# A nanobody at the strand and loops of a cofactor biosynthesis domain

An isoleucine on one of the target's strands lay at the center of this site, with several nanobody side chains gathered around it. The target was a dinitrogenase iron-molybdenum cofactor biosynthesis domain-containing protein from Acidobacteriota. None of these binders was made or tested, so both structures and outcomes are computed predictions.

Target sequence: MKRIAIPLVGGKFSEHFGGAEQFALVAVDETTKKPTSIEVTAAPPHARGAFPAWLRERRVDAVIVGGIGGRASSMFSAYGIDVVTGVAGGDPAVLATAYVAGELSSRGSRCEGGHLHDCDHHEHP

Starting nanobody: QVQLQESGGGLVQAGGSLRLSCAASGSSVSTNVVTWYRQAPGKQREWVATMFTSGSVIYASSVEGRFTLSRDNAKNTVYLQMNSLKPEDTAVYYCNLTEGRSEYWGQGTQVTVSS

Computed backbone of the complex, before any changes:
């Protein structure tokens, strides 16, 4: 079973990880590729590093985002939590099942030496 | 303040149908995610179905094909149509709505399916 986190604002996928008001926490069966549980819950109070730590406590295996700051990305990497970037939208359960099925991958996440997409150095806290 | 009121539960024989309602006040069912859960005695709360703000619905595999989640925005109400009911569907059914940084629950409605 994989546990996937999707940041939300106003009940919809939020492209900006740090701005989340809520998270959809979707458990997906790796064999059937179907959700076994969905919980939509308030994000923790805003503080540096609060979201990655809070998601680690909930045993999240992956986070699906549009964009994410370098600190949060580094914390997820240190925790062994996969991060899928460059996602533009979709319902959380659809995104989570696509991830588990291997049908969702990072897009436009190459930030080394260039400005191909909105990279971390263009984001503000 | 947000309030949720479930209704429509009752006693029904196996194979029968019930329609549960979750009427919201102080918040909108069309702009927030609404989820149904159920809890049988001595068991942990189980996810049943979720309606996203787009109107898309995802069901637990145990109820898929038998239950249908819909909403009536004018009445600010979400409905769970439960068909082909089985004794294992016996539980208290809870409606949940999450708005911003807050989560709201109804008091629950009992569904009892006899064989």
């Amino acid at each position: 079973m994989k546990r996937i986190a999707i940041p939300l604002v106003g009940g919809k996928f939020s492209e900006h990880f740090g701005g989340a008001e809520q998270f959809a926490l979707v458990a997906v069966d790796e064999t059937t590729k179907k959700p076994t549980s969905i919980e939509v819950t308030a994000a923790p109070p805003h503080a540096r590093g609060a979201f990655p730590a809070w998601l680690r406590e909930r045993r999240v295996d992956a986070v699906i985002v549009g964009g994410i700051g370098g600190r949060a990305s580094s914390m997820f990497s240190a925790y062994g939590i996969d991060v899928v970037t460059g996602v533009a939208g979709g319902d959380p359960a659809v995104l989570a099942t696509a991830y588990v099925a291997g049908e969702l991958s990072s897009r436009g996440s190459r930030c080394e030496g260039g400005h191909l997409h909105d990279c971390d150095h263009h984001e503000h806290p | 303040q947000v309030q949720l009121q479930e209704s429509g539960g009752g006693l029904v024989q196996a194979g029968g149908s019930l329609r549960l309602s979750c009427a919201a006040s102080g918040s909108s069912v069309s702009t927030n995610v609404v989820t149904w859960y159920r809890q049988a005695p001595g068991k942990q709360r189980e996810w049943v179905a979720t309606m996203f703000t787009s109107g898309s619905v995802i069901y637990a595999s145990s109820v898929e094909g038998r239950f249908t989640l819909s909403r009536d925005n004018a009445k600010n109400t979400v409905y769970l149509q439960m068909n082909s009911l089985k004794p294992e569907d016996t539980a208290v059914y809870y409606c949940n709505l999450t708005e911003g940084r807050s989560e709201y629950w109804g008091q629950g409605t009992q569904v009892t399916v006899s064989s």

Numbering runs sequentially along each chain and follows no antibody scheme. Each variant made one swap in the running best, which at first was the starting nanobody.

## CDR2 and the edge of CDR3

The first variant changed the binder's Phe52 to Tyr. This CDR2 ring had rested against the target's Ile38, Asp91, Pro92 and Ala93. The variant came out far behind in the prediction, with no reliable binding arrangement. The added hydroxyl may have been hard to accommodate in a mostly nonpolar patch.

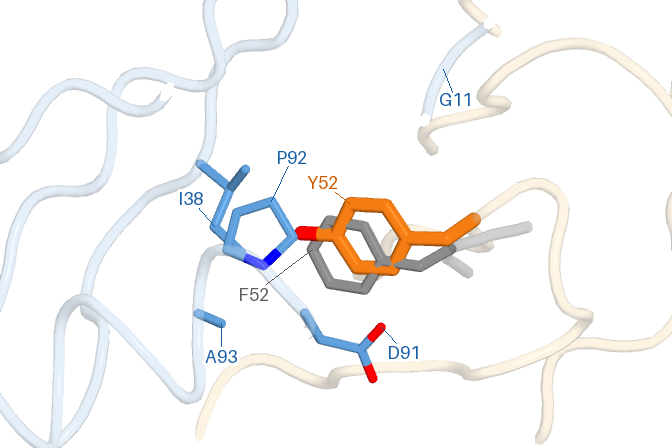
Phe52 to Tyr, with the old side chain in gray, the new one in orange, and target residues including Ile38 and Pro92 in blue. Here and below, any dashes link polar atoms that lie close in one sampled model; the text counts only contacts that most of the models share.

Nearby, Ser56 to Thr altered a hydrogen-bond partner of the target's Asp91. It came out behind, and its placement was uncertain. Threonine keeps a hydroxyl, but its extra methyl may have disturbed the bond's geometry.

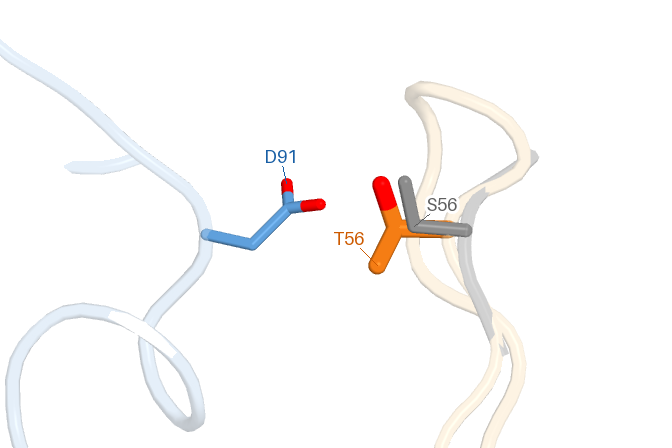
Ser56 to Thr beside the target's Asp91, with the variant laid onto the earlier pose.

Thr53 to Asp put a charge where CDR2 had touched the target's Gly11 and Lys12. The prediction left it far behind, without a dependable pose. Despite the neighboring lysine, a carboxylate probably suited this glycine-rich loop poorly, since backbone carbonyls cannot donate hydrogen bonds to it.

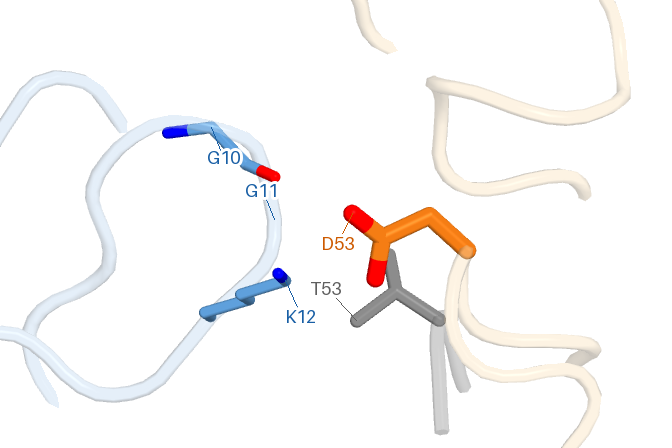
Thr53 to Asp near the target's Gly10, Gly11 and Lys12.

In CDR3, Ser102 to Asp replaced a residue that only grazed the target's Ala42. This variant fell far behind and could not be placed with confidence. So light a contact does not explain the loss.

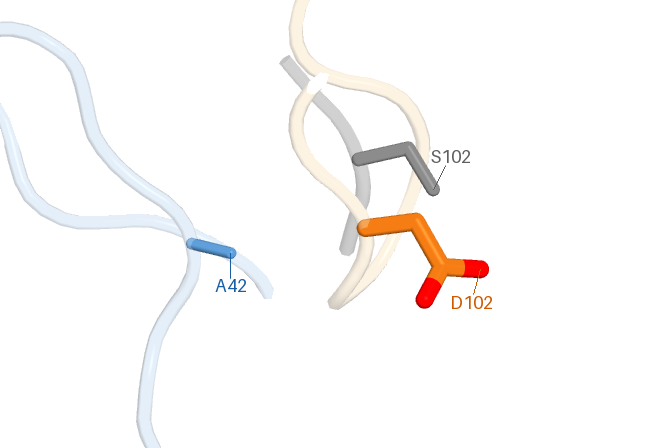
Ser102 to Asp near the target's Ala42.

Thr50 to Gly removed a CDR2 side chain that had leaned on the target's Ile38. It came out behind, with no trustworthy pose. Glycine probably left a gap beside the isoleucine and may have loosened the binder's backbone.

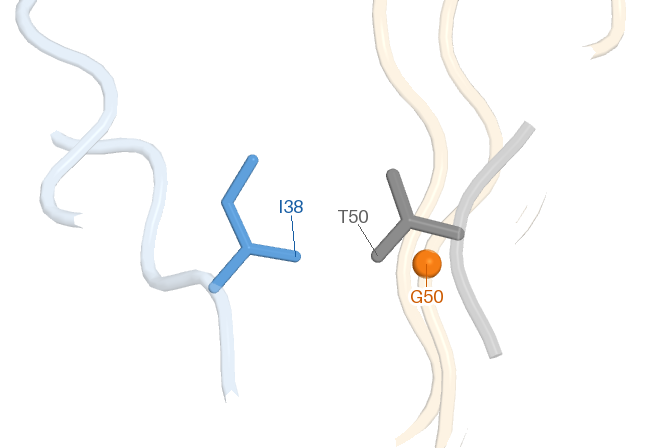
Thr50 to Gly beside the target's Ile38.

Phe52 to His tried another ring against the target's Ile38 and the stretch from Asp91 to Ala93. The result was far behind, and the docking remained unsettled. Histidine, like tyrosine, brings polar atoms, suggesting that this patch preferred a purely hydrocarbon ring.

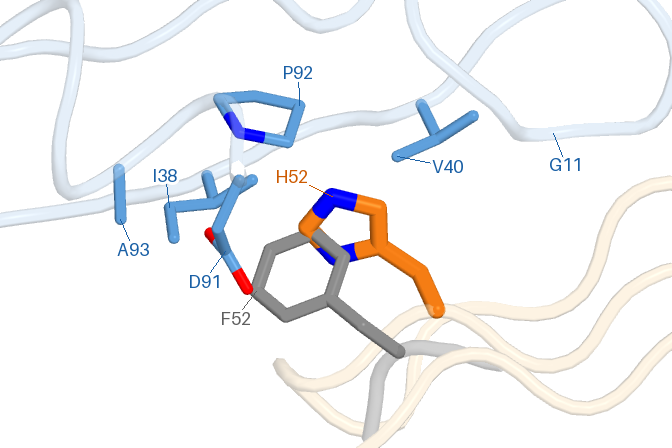
Phe52 to His among target residues including Ile38, Asp91, Pro92 and Ala93.

## CDR3 along the target's strands

Glu103 to Lys reversed the charge of a binder residue that brushed the target's Val40 and Thr41. It landed far behind in the prediction, with no convincing complex. Those faint contacts offered little explanation.

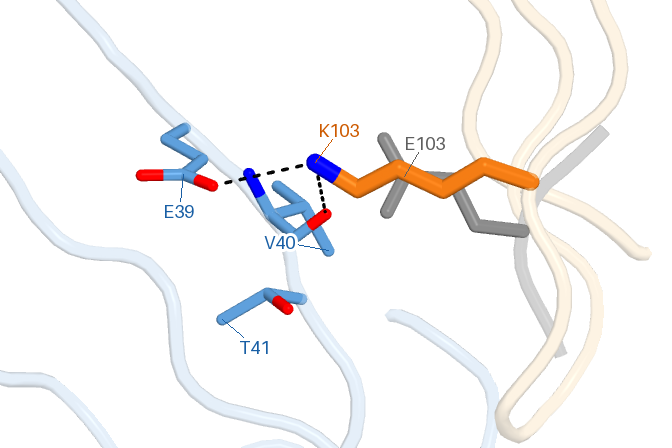
Glu103 to Lys near the target's Glu39, Val40 and Thr41.

Arg101 to Thr shortened a side chain that had lain against the target's Glu21 and hydrogen-bonded to the backbone at Ala43 and Pro44. This swap also came out far behind, leaving the pose in doubt. Threonine was probably too short to cover the same surface.

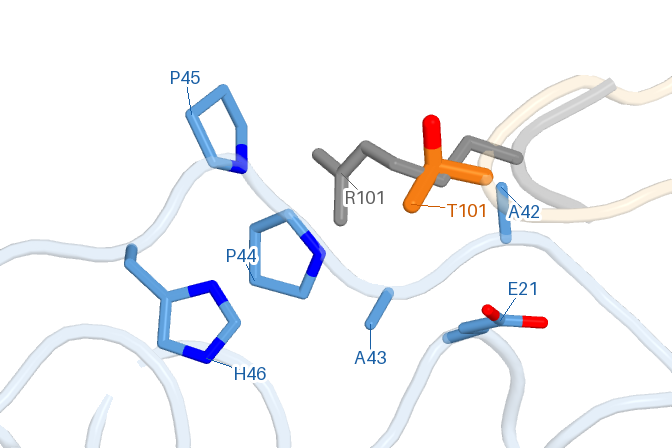
Arg101 to Thr near the target's Glu21, Ala43 and Pro44.

Arg101 to Tyr offered a ring in place of those same contacts. It came out ahead in the prediction and became the running best. Tyr101 lost the backbone hydrogen bonds but lay against the target's Glu21 and His46. Taken with the threonine result, this suggested that reach and a broad packing surface mattered more than positive charge.

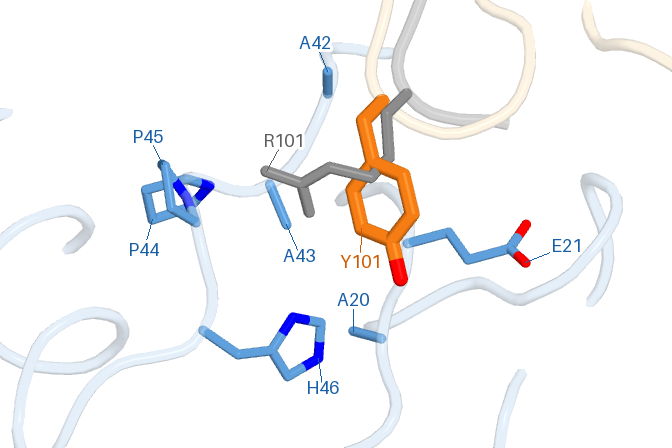
Arg101 to Tyr near the target's Glu21, Pro44 and His46.

With Tyr101 in place, the next swap was Thr98 to Val. The threonine had touched the target's Gln22, Val40, Thr41 and Ala42 and hydrogen-bonded to the Val40 backbone. The variant moved ahead and was carried forward. Val98 kept the first three contacts without the hydrogen bond, while the binder's Glu103 gained a bond to the target's Ala42 backbone. A similarly shaped but nonpolar side chain may have suited Val40 better.

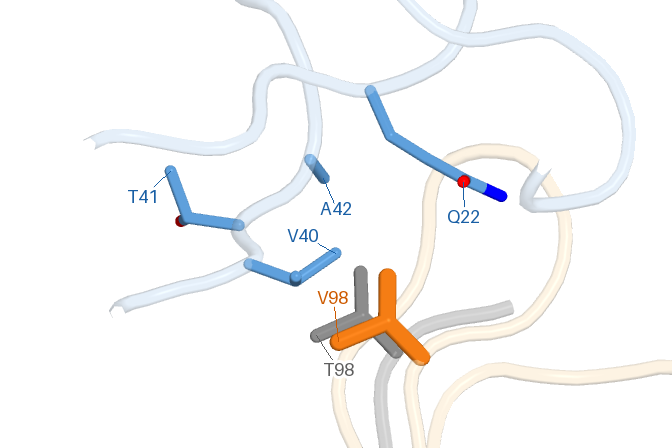
Thr98 to Val beside the target's Gln22, Val40, Thr41 and Ala42.

## CDR2 and CDR3 at the rim of the site

The running best now held Val98 and Tyr101. Thr53 to Ser removed a methyl from the residue resting on the target's Gly11, and came out far behind. Ser53 hydrogen-bonded to the target's Gly10 and Gly11 backbone and touched Lys12. Elsewhere, the binder's Tyr37 lost its bond to the target's Ile38 backbone, and its Trp47 lost contact with Pro35. The new bonds may have come at the expense of the wider fit.

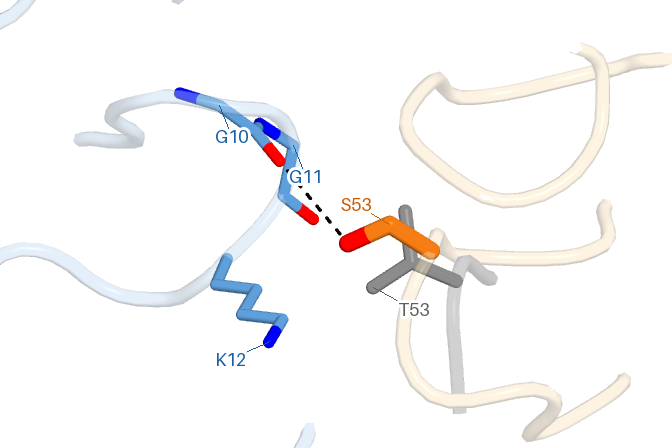
Thr53 to Ser beside the target's Gly10, Gly11 and Lys12.

Ser56 to Arg exchanged the hydroxyl bonded to the target's Asp91 for a positive charge. The prediction put it behind. Arg56 did form a salt bridge with Asp91 and touched the target's Val94. Since threonine had also lost ground, a compact serine seemed the better fit, and exposed salt bridges often add little.

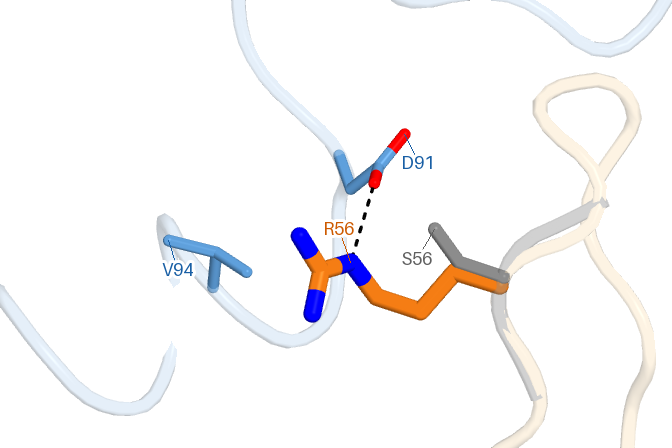
Ser56 to Arg near the target's Asp91 and Val94.

Phe52 to Pro removed the aromatic ring, which now rested on the target's Ile38 and Pro92. This variant came out behind. Pro52 made no lasting contact, the binder's Val33 left the target's Gly11, and the binder's Tyr37 and Trp47 traded some contacts for others, including with Glu39. Proline is nonpolar but probably could not span the patch.

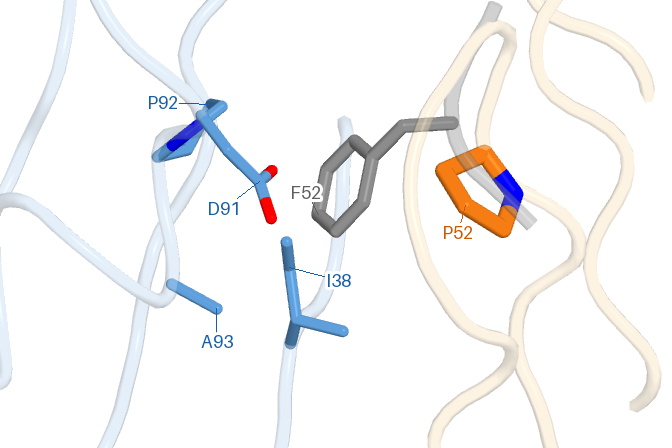
Phe52 to Pro near the target's Ile38, Asp91, Pro92 and Ala93.

Gly100 to Tyr added a side chain where the CDR3 backbone hydrogen-bonded to the target's Gln22. It finished far behind. The bond survived and the ring touched the target's Glu21, so contacts did not explain the drop. The loop may have needed a backbone shape that glycine adopts more easily.

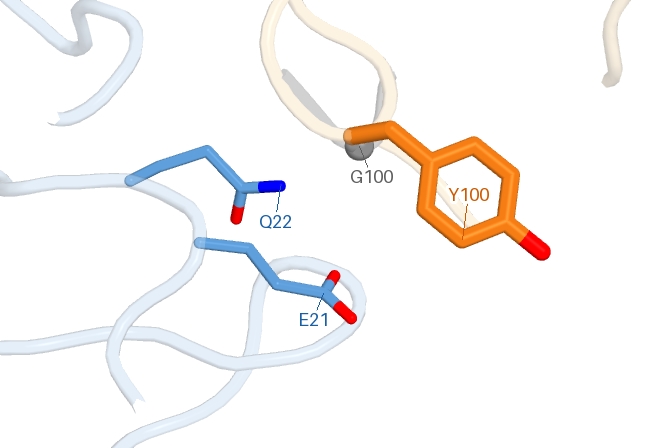
Gly100 to Tyr beside the target's Glu21 and Gln22.

Ser54 to Gly took away the other CDR2 hydroxyl bonded to the target's Asp91. The prediction placed it far behind. Gly54 had no consistent contact with the target, suggesting that Ser56 alone was not enough to hold the carboxylate.

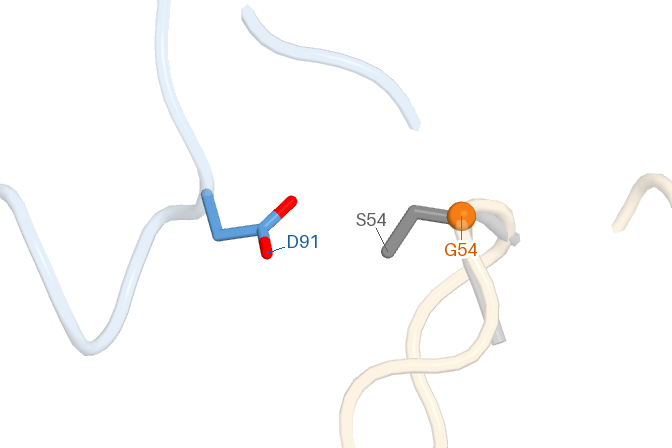
Ser54 to Gly near the target's Asp91.

Thr53 to Trp brought a large ring to the contact with the target's Gly11. It came out far behind, with no credible pose. Crowding was a likely cause, and together with aspartate and serine it pointed to a close match for threonine's size and shape.

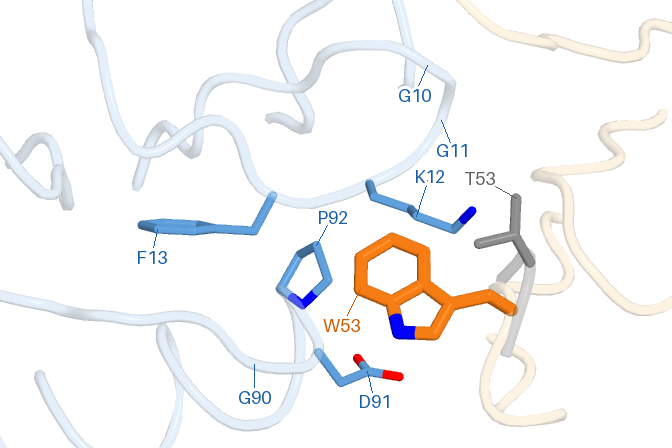
Thr53 to Trp near target residues including Gly11, Lys12, Phe13 and Pro92.

## CDR2 and CDR1 around Ile38

Ile58 to Tyr changed a CDR2 residue that had packed against the target's Pro35, Ile38 and Ala93. It came out ahead in the prediction and joined the running best. Tyr58 kept Ile38 and Ala93 but not Pro35, and the binder's Tyr37 lost its bond to the Ile38 backbone. The contacts showed no clear gain, though a flat ring may have covered the two remaining residues better.

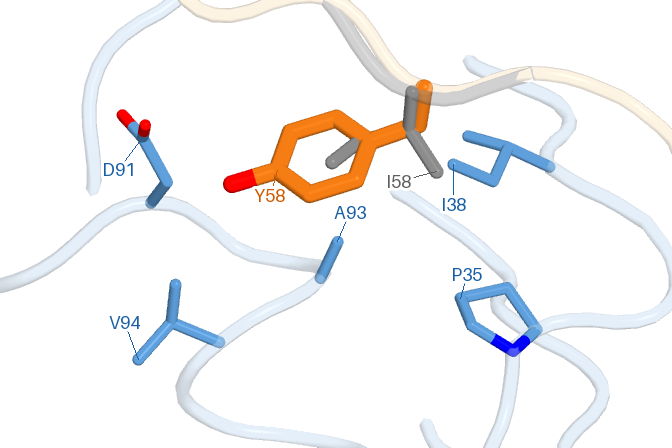
Ile58 to Tyr near target residues including Pro35, Ile38 and Ala93.

On that design, Thr35 to Val altered a CDR1 residue that had only skimmed the target's Ile38. It fell far behind. The pose shifted, Val35 made no steady contact, and the binder's Ser54 and Ser56 both lost their bonds to the target's Asp91. The threonine hydroxyl may have helped organize the binder's own surface.

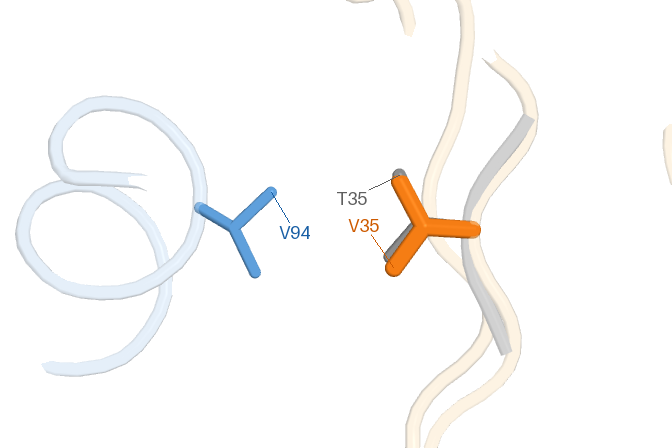
Thr35 to Val with the target's Val94 shown and the old binder laid onto the new pose.

Thr35 to Asn put an amide at the same light contact with the target's Ile38. It too came out far behind. Asn35 just reached the target's Val40, which explained little. Since valine kept the shape and asparagine the polarity, the position may have needed both.

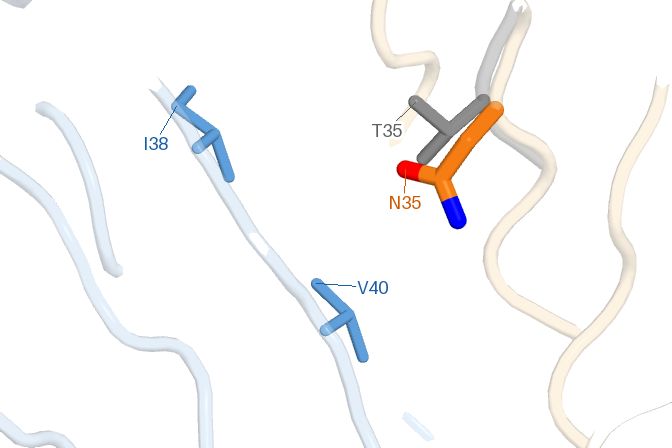
Thr35 to Asn near the target's Ile38 and Val40.

## The whole interface

The overall best combined Ile58 to Tyr, Thr98 to Val and Arg101 to Tyr. It came out far ahead of the start in the prediction, with a confidently modelled interface.

Final nanobody: QVQLQESGGGLVQAGGSLRLSCAASGSSVSTNVVTWYRQAPGKQREWVATMFTSGSVYYASSVEGRFTLSRDNAKNTVYLQMNSLKPEDTAVYYCNLVEGYSEYWGQGTQVTVSS

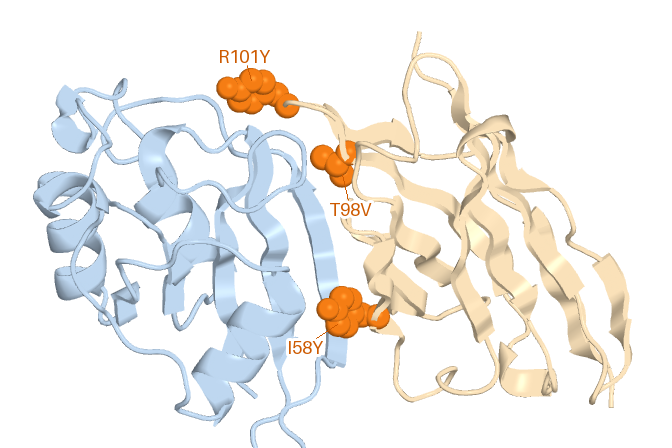
The final complex, with the target in pale blue, the binder in pale orange and the changed side chains as orange spheres.

The predictions favored surrounding the target's Ile38 with the binder's Trp47, Thr50, Phe52 and Tyr58, with a nonpolar aromatic ring at position 52 that also reached the target's Pro92. They favored two small hydroxyls, Ser54 and Ser56, for the target's Asp91, and Thr53 against its Gly11 loop.

In CDR3, they favored nonpolar Val98 on the target's Val40 and Gln22, Gly100 bonding through its backbone to Gln22, and a broad Tyr101 against Glu21 and His46. The binder's Glu103 supplied hydrogen bonds to the target's Thr41 and Ala42 backbone.

The predictions disfavored polar rings or proline at binder position 52, stripping the side chain at 50 or 54, added bulk at 53, 56 or 100, and a short side chain at 101. They also favored keeping the lightly touching Thr35 and Ser102, and avoiding lysine at 103. A new hydrogen bond or salt bridge was no guarantee of better predicted binding, and the fit of the whole surface appeared to matter more.